The target is a bacterial protein containing a DUF1858 domain. The site in question spans several helices and their adjoining loops, with a mix of hydrophobic and polar side chains.

Target sequence: MKITKDMVVEDVLSKYPETLDVFAKQGHCFGLLANPVARKSLAKLVTVETACKLHFIDLEKLLRELNEAVGKK

The starting binder is an antibody Fv: VH: QVQLVQSGAEVKKPGASVKVSCKASGYTFTDYWINWVRQAPRQGLEWMGMINPNDGTTRYAQKFKDRVTMTRDTSTSTVYMELSSLRSEDTAVYYCARLVSWGEYDPGRSYWGQGTLVTVSS VL: DIVMTQTPLSLSVTPGQPASISCRSSESLVGEDGISLLYWYLHKPGQPPQLLIYLASFRASGVPDRFSGSGSGTDFTLKISRVEAEDVGVYYCMQILQTPLTFGGGTKVEIK

Structure prediction before any mutation:
Amino acid sequence: MKITKDMVVEDVLSKYPETLDVFAKQGHCFGLLANPVARKSLAKLVTVETACKLHFIDLEKLLRELNEAVGKK
Amino acid sequence: QVQLVQSGAEVKKPGASVKVSCKASGYTFTDYWINWVRQAPRQGLEWMGMINPNDGTTRYAQKFKDRVTMTRDTSTSTVYMELSSLRSEDTAVYYCARLVSWGEYDPGRSYWGQGTLVTVSS
Amino acid sequence: DIVMTQTPLSLSVTPGQPASISCRSSESLVGEDGISLLYWYLHKPGQPPQLLIYLASFRASGVPDRFSGSGSGTDFTLKISRVEAEDVGVYYCMQILQTPLTFGGGTKVEIK
Repeated sequence: MKITKDMVVEDVLSKYPETLDVFAKQGHCFGLLANPVARKSLAKLVTVETACKLHFIDLEKLLRELNEAVGKK
Repeated sequence: QVQLVQSGAEVKKPGASVKVSCKASGYTFTDYWINWVRQAPRQGLEWMGMINPNDGTTRYAQKFKDRVTMTRDTSTSTVYMELSSLRSEDTAVYYCARLVSWGEYDPGRSYWGQGTLVTVSS
Repeated sequence: DIVMTQTPLSLSVTPGQPASISCRSSESLVGEDGISLLYWYLHKPGQPPQLLIYLASFRASGVPDRFSGSGSGTDFTLKISRVEAEDVGVYYCMQILQTPLTFGGGTKVEIK
């Protein structure tokens, strides 16, 4: 599994740019990650797990979708 | 400009129900959970529950689970909180709020409705 | 449920003097990133609650720098370096780690 709950969100996006669409599909709260200013803020601070807690998102489902996106490439 | 505008004050008798509305504007309504928080006179803030407007999923505090129903109408960008079997202890100001703000240009913002006073008296 | 315990219950502060409010959670709020899922709110008379501090230590937009948050895990502190008249109100900590979201009991700050 290439992407884990403990990776910082910005690191995931930098290493696997294809994951942006997966994050954005969770709702507008992640859709702003396409904006460099928003990515400069919290995306550099929080892990995938913390981001999910902040937005009440199913962590296991998101991790599965992120890793599927990376697996296809 | 994000705004949450609530319905007006209500006076109810014990045993009745109240339904408070919260109309959202200035953002994509379905993207953010809406929370309901109340404050009784001389009491602290109390979280009641929240609703995801995208799919209608709700989470309620156990204290209110049997009496609260939260719904939304995506066509009007409005959430509703209905509290049934009212008691005098339910006299409070009720707030809707976007408590968690992540991915915004300024993530240090929260957005609250103006509050709705519900008075329960015989 | 995560219990949030605030002390003191109230403070009476001479203008210009510092104030300190403690909040303790029954469970750890910190993740592997070192981020604690803890917010501070001020509820002024006649207004909705306003966010002061998010994630334990970050000041919300428009909040003066005399407000600071610190702590991690289970013990948190809000400090006001010099209390002003507009700081009167009830201060609440709130955890956002899990539902039900829970507030501390509040700390009333008054000017004496």

Every structure and binding outcome here is a computer prediction, with nothing measured in the lab. Each step mutates the baseline, meaning the best design so far. Binder residues are labelled heavy or light and numbered sequentially along each chain, while residues without a chain label belong to the target.

## Step 1: heavy 59 and light 33

Heavy R59→Y with light D33→N leaves the antibody a far weaker predicted binder. In the baseline, light D33 sits against V46 and hydrogen-bonds to T50 and to both the side chain and backbone of T47, while heavy R59 only grazes F56.

The variant cannot be placed reliably on the target, so its contacts are unknown. Asparagine may serve that network less well than a charged aspartate, but either mutation could be responsible. The baseline stays.

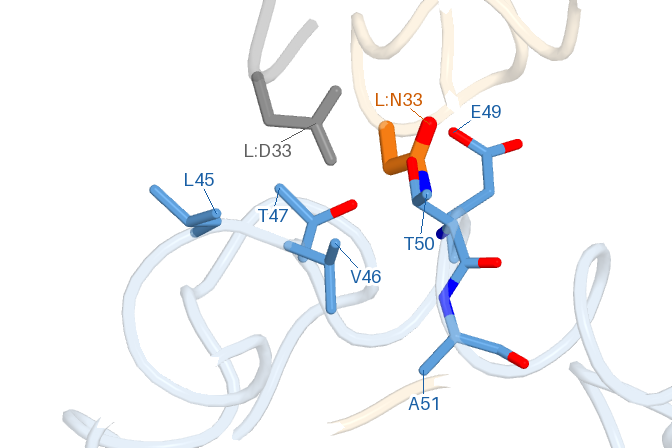
Light D33→N is overlaid on the earlier design's pose near V46, T47 and T50, with the old side chain gray, the new one orange and target residues blue. Here and below, any dashes link polar atoms that lie close in one sampled model; some don't hold up in repeat predictions, and the text doesn't count them.

## Step 2: heavy 105

Here's the deal with heavy Y105→F: it is predicted to bind about the same. Removing the hydroxyl trades a hydrogen bond to N35 for packing against N35 and V37, and heavy W102 loses touch with C29. That hydrogen bond appears replaceable, but the mutation is not kept.

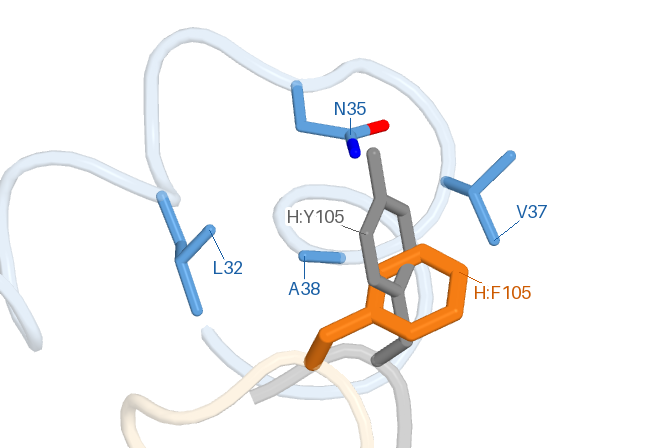
Heavy Y105→F is shown with the target's L32, N35, V37 and A38.

## Step 3: heavy 102

Make heavy W102→I, and binding is expected to improve. The tryptophan in this CDR-H3 position lies against C29, F30 and H55. Isoleucine keeps the latter two, reaches V9, L42 and V46, and hydrogen-bonds to H55 through its backbone.

Nearby, heavy S101 gains a hydrogen bond to the H28 backbone. The smaller side chain probably settles more easily among these hydrophobic residues. This variant becomes the baseline.

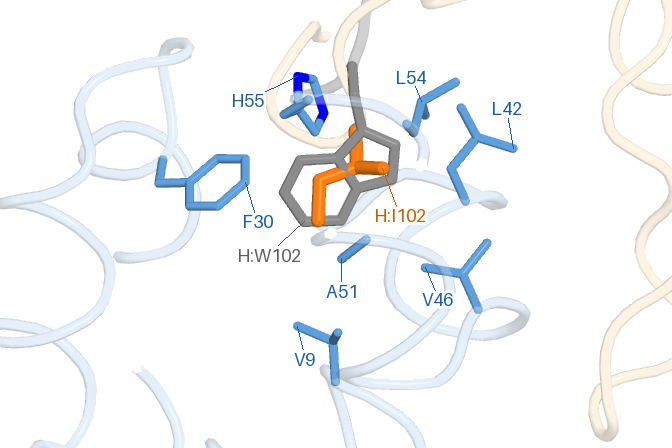
Heavy W102→I is shown with the target's V9, F30, L42, V46 and H55.

## Step 4: light 96

With light I96→Q, the binder holds the target about as firmly in the model. Packing on L54 gives way to a hydrogen bond with its backbone and contact with F56. Elsewhere, light L37 picks up L54, but heavy D31 and heavy Y32 leave C29, and heavy S101 loses its bond to H28. Gains and losses may cancel, and the baseline stands.

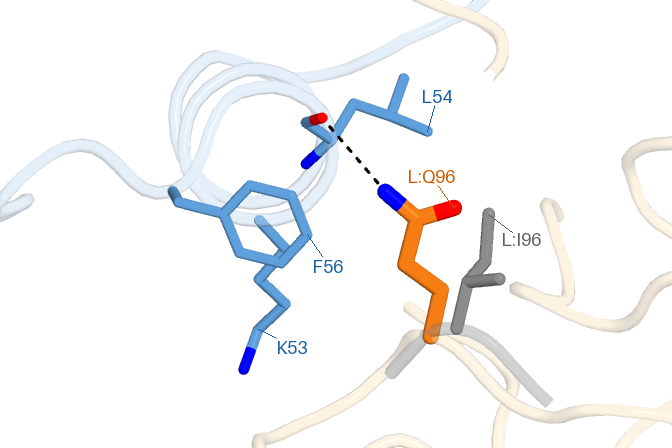
Light I96→Q appears beside the target's K53, L54 and F56.

## Step 5: heavy 31 and 105, light 55

So, heavy D31→Y, heavy Y105→E and light L55→I versus the baseline: the variant is predicted to bind more weakly. Heavy Y31 reaches L32 but lacks the aspartate's side-chain hydrogen bond to the C29 backbone. Heavy E105 still bonds to N35, while light I55 only brushes L42, where leucine had packed. The cost cannot be assigned to one mutation, and all three are dropped.

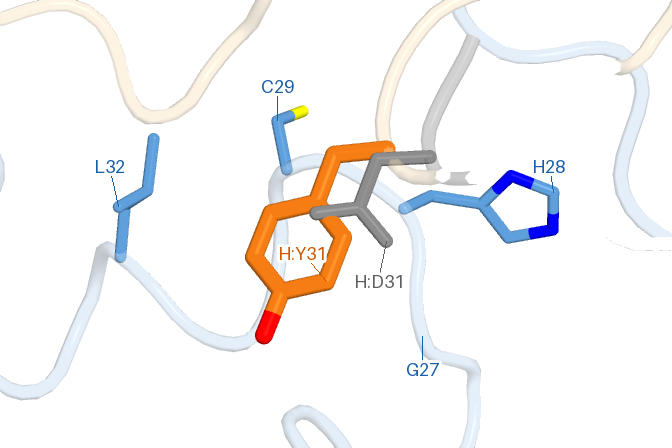
Heavy D31→Y appears beside the target's G27, H28, C29 and L32.

## Step 6: heavy 57 and 103

Heavy T57→E with heavy G103→F leaves the antibody a stronger predicted binder. Glycine, having no side chain, only skims the surface. Heavy F103 nestles against V9, C29, F30, L33, A43, V46 and A51, while heavy I102 gives up V9 and gains A51 and L54.

Heavy position 57 makes no steady contact before or after. Filling a hydrophobic pocket with the ring is therefore the likelier explanation, although this step does not separate the mutations. Both join the baseline.

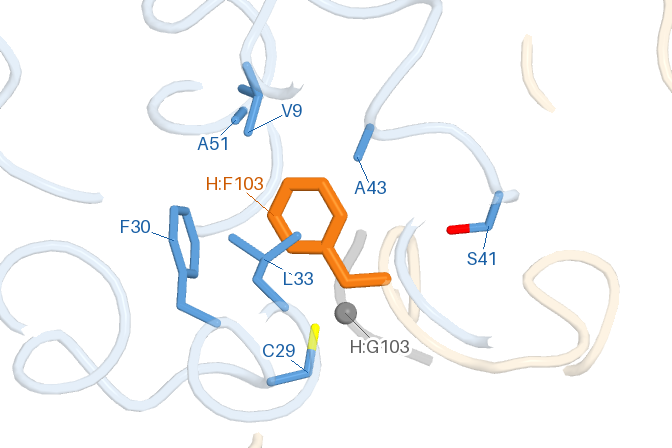
Heavy G103→F is shown among the target's V9, C29, F30, L33, A43 and A51.

## Step 7: heavy 31, light 33 and 37

Here's the deal with heavy D31→F, light D33→N and light L37→P: predicted binding is far worse. Light N33 loses the aspartate's hydrogen bonds to T47 and T50 and merely grazes L45. Heavy F31 touches H28 without the former backbone hydrogen bond, and light P37 still meets L54, though proline may distort its loop.

Both variants carrying light N33 fare badly, which suggests the aspartate matters, but neither tests it alone. Nothing is kept.

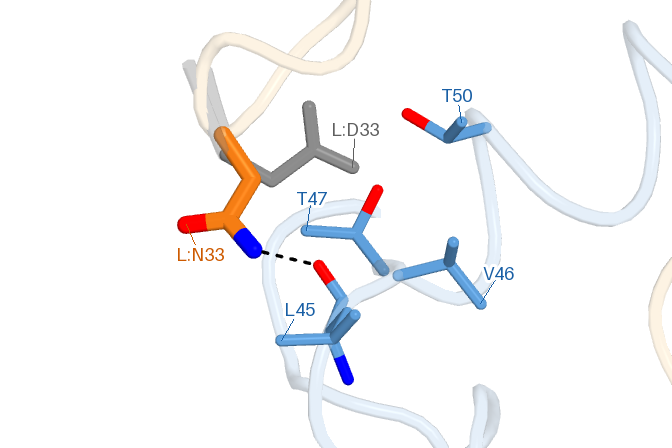
Light D33→N is shown with the target's L45, V46, T47 and T50.

## Step 8: heavy 31 and 59

Make heavy D31→E and heavy R59→Q, and binding is expected to suffer. Heavy E31 preserves the backbone hydrogen bond with H28. In this baseline, heavy R59 lies against F56 and hydrogen-bonds to its backbone, whereas the shorter glutamine makes no lasting contact. Losing arginine's reach is the more plausible cause, and the pair is set aside.

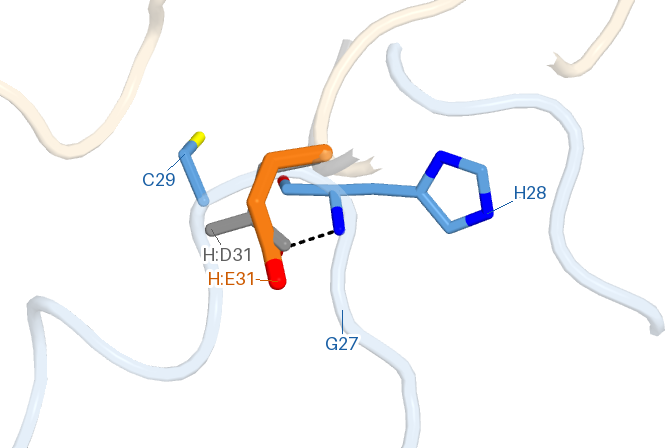
Heavy D31→E appears with the target's G27, H28 and C29.

## Step 9: heavy 107, light 54 and 96

With heavy P107→L, light Y54→F and light I96→L, the binder holds the target less firmly in the model. Heavy position 107 shifts its contact from L42 to S41, light position 54 still only brushes L42, and light L96 keeps L54 while adding F56.

Light L55 also loses L42, and heavy F103 loses V9. Looser packing around L42 may explain the decline. The baseline is unchanged.

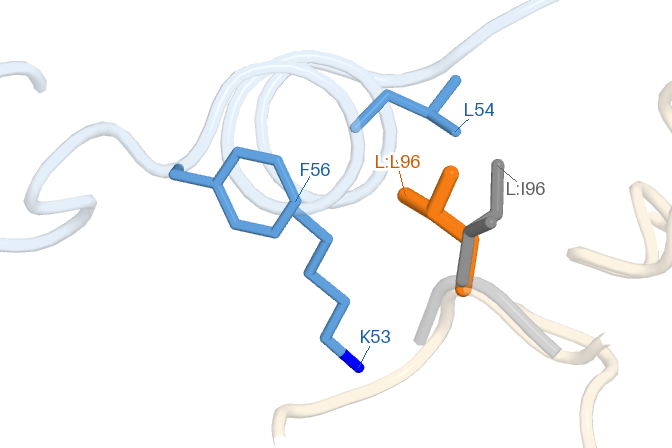
Light I96→L is shown beside the target's K53, L54 and F56.

## Step 10: heavy 102

So, heavy I102→W versus the baseline: the variant's computed binding is weaker. Tryptophan retains L42, V46, L54 and H55 but misses A51, and heavy E104 comes away from L32. Together with step 3, this suggests that a compact aliphatic side chain fits here better than a broad indole ring. Isoleucine stays.

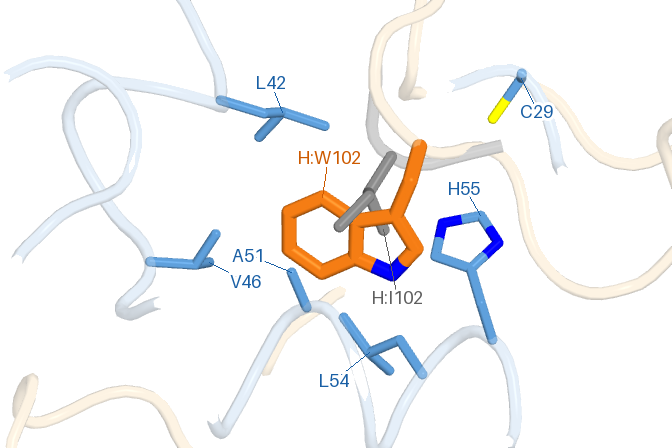
Heavy I102→W is shown among the target's L42, V46, A51, L54 and H55.

## Step 11: heavy 102 and 105, light 96

Heavy I102→L, heavy Y105→P and light I96→L leave the antibody a stronger predicted binder. Both leucines touch the same target residues as the isoleucines they replace, and heavy P105 only grazes V37, where tyrosine had packed.

The contacts don't explain the gain. Proline might steady CDR-H3, or the leucines might fit more comfortably. All three enter the baseline.

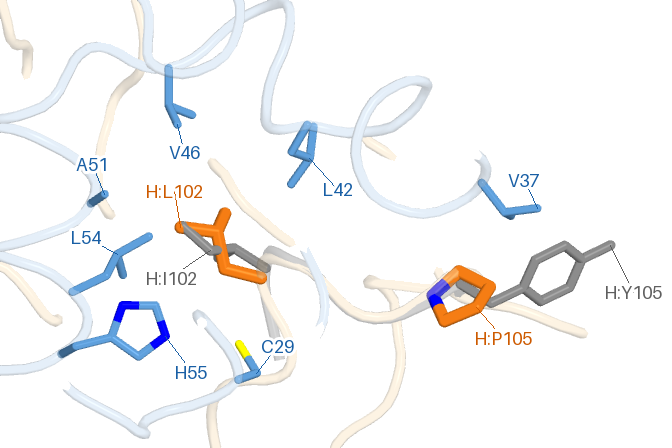
Heavy I102→L and heavy Y105→P appear with the target's V37, L42, V46, A51, L54 and H55.

## Step 12: heavy 102 and 103

Here's the deal with heavy L102→I plus heavy F103→A: the variant is predicted to bind far worse. Alanine keeps only F30 and L33 from the ring's broad set of partners. Heavy I102 retains most of leucine's contacts and has served well in earlier baselines, so the emptied pocket is the likely problem. Neither mutation is kept.

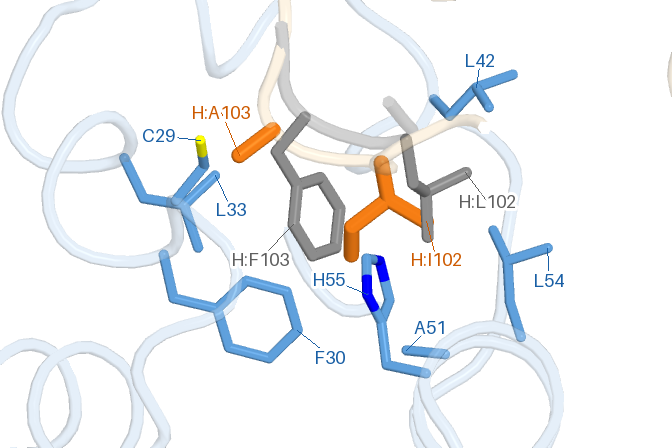
Heavy L102→I and heavy F103→A appear with the target's F30, L33, L42, L54 and H55.

## Step 13: light 58

Make light F58→L, and binding is expected to weaken. This CDR-L2 phenylalanine rests against L45, whereas leucine loses that contact and scarcely reaches L42. Both are hydrophobic, so the ring's size or flat shape seems to matter. The baseline keeps phenylalanine.

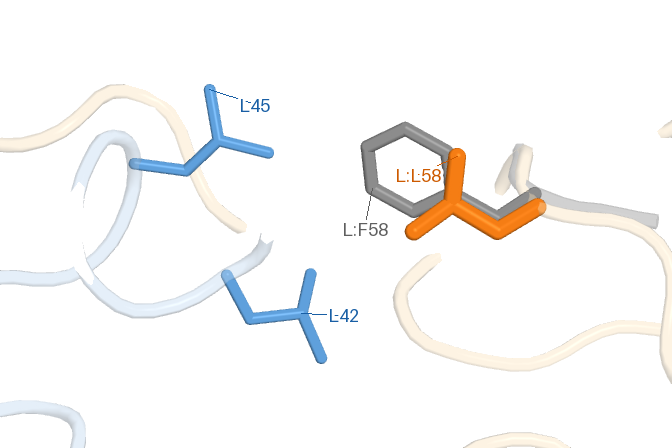
Light F58→L is shown near the target's L42 and L45.

## Step 14: heavy 107 and light 101

With heavy P107→N and light L101→K, the binder holds the target far less firmly in the model. Asparagine loses proline's contact with L42. Lysine still meets F56, as leucine does, but brings a charge into a hydrophobic cluster, which may be costly.

Heavy V100 also slips off L54 and H55, and heavy F103 off V9, hinting that CDR-H3 shifts. Either mutation could contribute, and both are dropped.

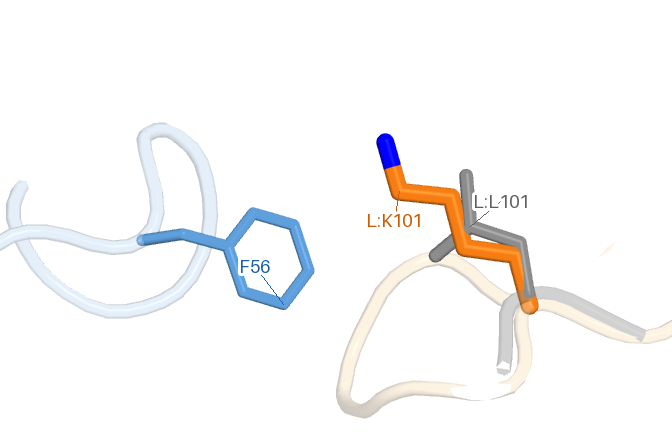
Light L101→K is shown beside the target's F56.

## Step 15: heavy 101 and 103

So, heavy S101→V and heavy F103→M versus the baseline: the variant's predicted binding is far weaker. Heavy position 101 only skims C29 either way. Methionine keeps C29, L33 and A43 but loses V9, F30, V46, A51 and H55. A flexible chain probably cannot fill the space as the ring does, though valine might also alter the loop. The baseline holds.

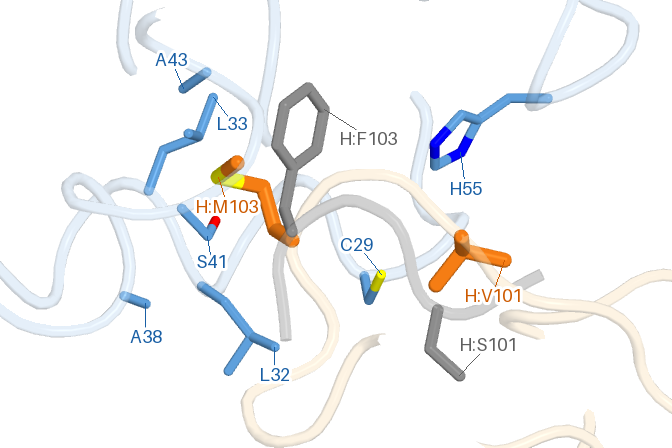
Heavy F103→M and heavy S101→V appear with the target's C29, L33, A43 and H55.

## What this target wants

The best design is the step 11 variant, predicted to bind far better than the start. It carries heavy T57→E, heavy W102→L, heavy G103→F, heavy Y105→P and light I96→L.

Final sequence: VH: QVQLVQSGAEVKKPGASVKVSCKASGYTFTDYWINWVRQAPRQGLEWMGMINPNDGETRYAQKFKDRVTMTRDTSTSTVYMELSSLRSEDTAVYYCARLVSLFEPDPGRSYWGQGTLVTVSS VL: DIVMTQTPLSLSVTPGQPASISCRSSESLVGEDGISLLYWYLHKPGQPPQLLIYLASFRASGVPDRFSGSGSGTDFTLKISRVEAEDVGVYYCMQLLQTPLTFGGGTKVEIK

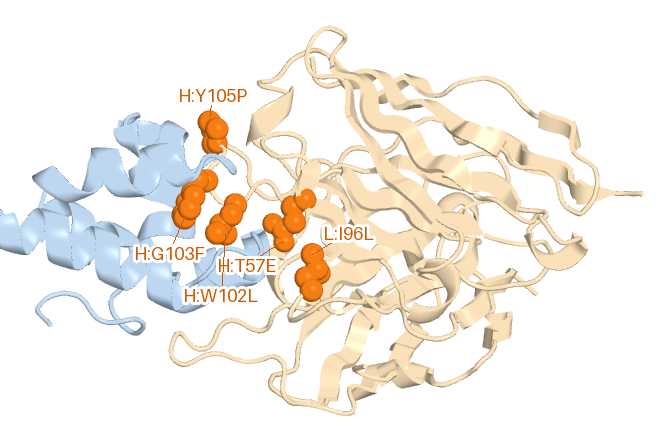
The whole final complex shows the target in pale blue, the binder in pale orange and the side chains that differ from the start as orange spheres.

The predictions favor a hydrophobic CDR-H3 tip with two distinct shapes. Heavy 102 does best as leucine or isoleucine against L42, V46, L54 and H55, and heavy 103 as phenylalanine among V9, F30, L33 and A43.

Around that core, they favor an aromatic ring at light 58 against L45. On the less direct evidence of combined mutations, they also favor aspartate at light 33 for T47 and T50, proline at heavy 107 against L42, and arginine at heavy 59 with leucine at light 101 around F56. Heavy 105 and light 96 appear more tolerant.

The changes to avoid, on these predictions, are tryptophan at heavy 102, a small or flexible side chain at heavy 103, a charge at light 101, and anything that breaks the hydrogen bonds from light D33 to the target's threonines.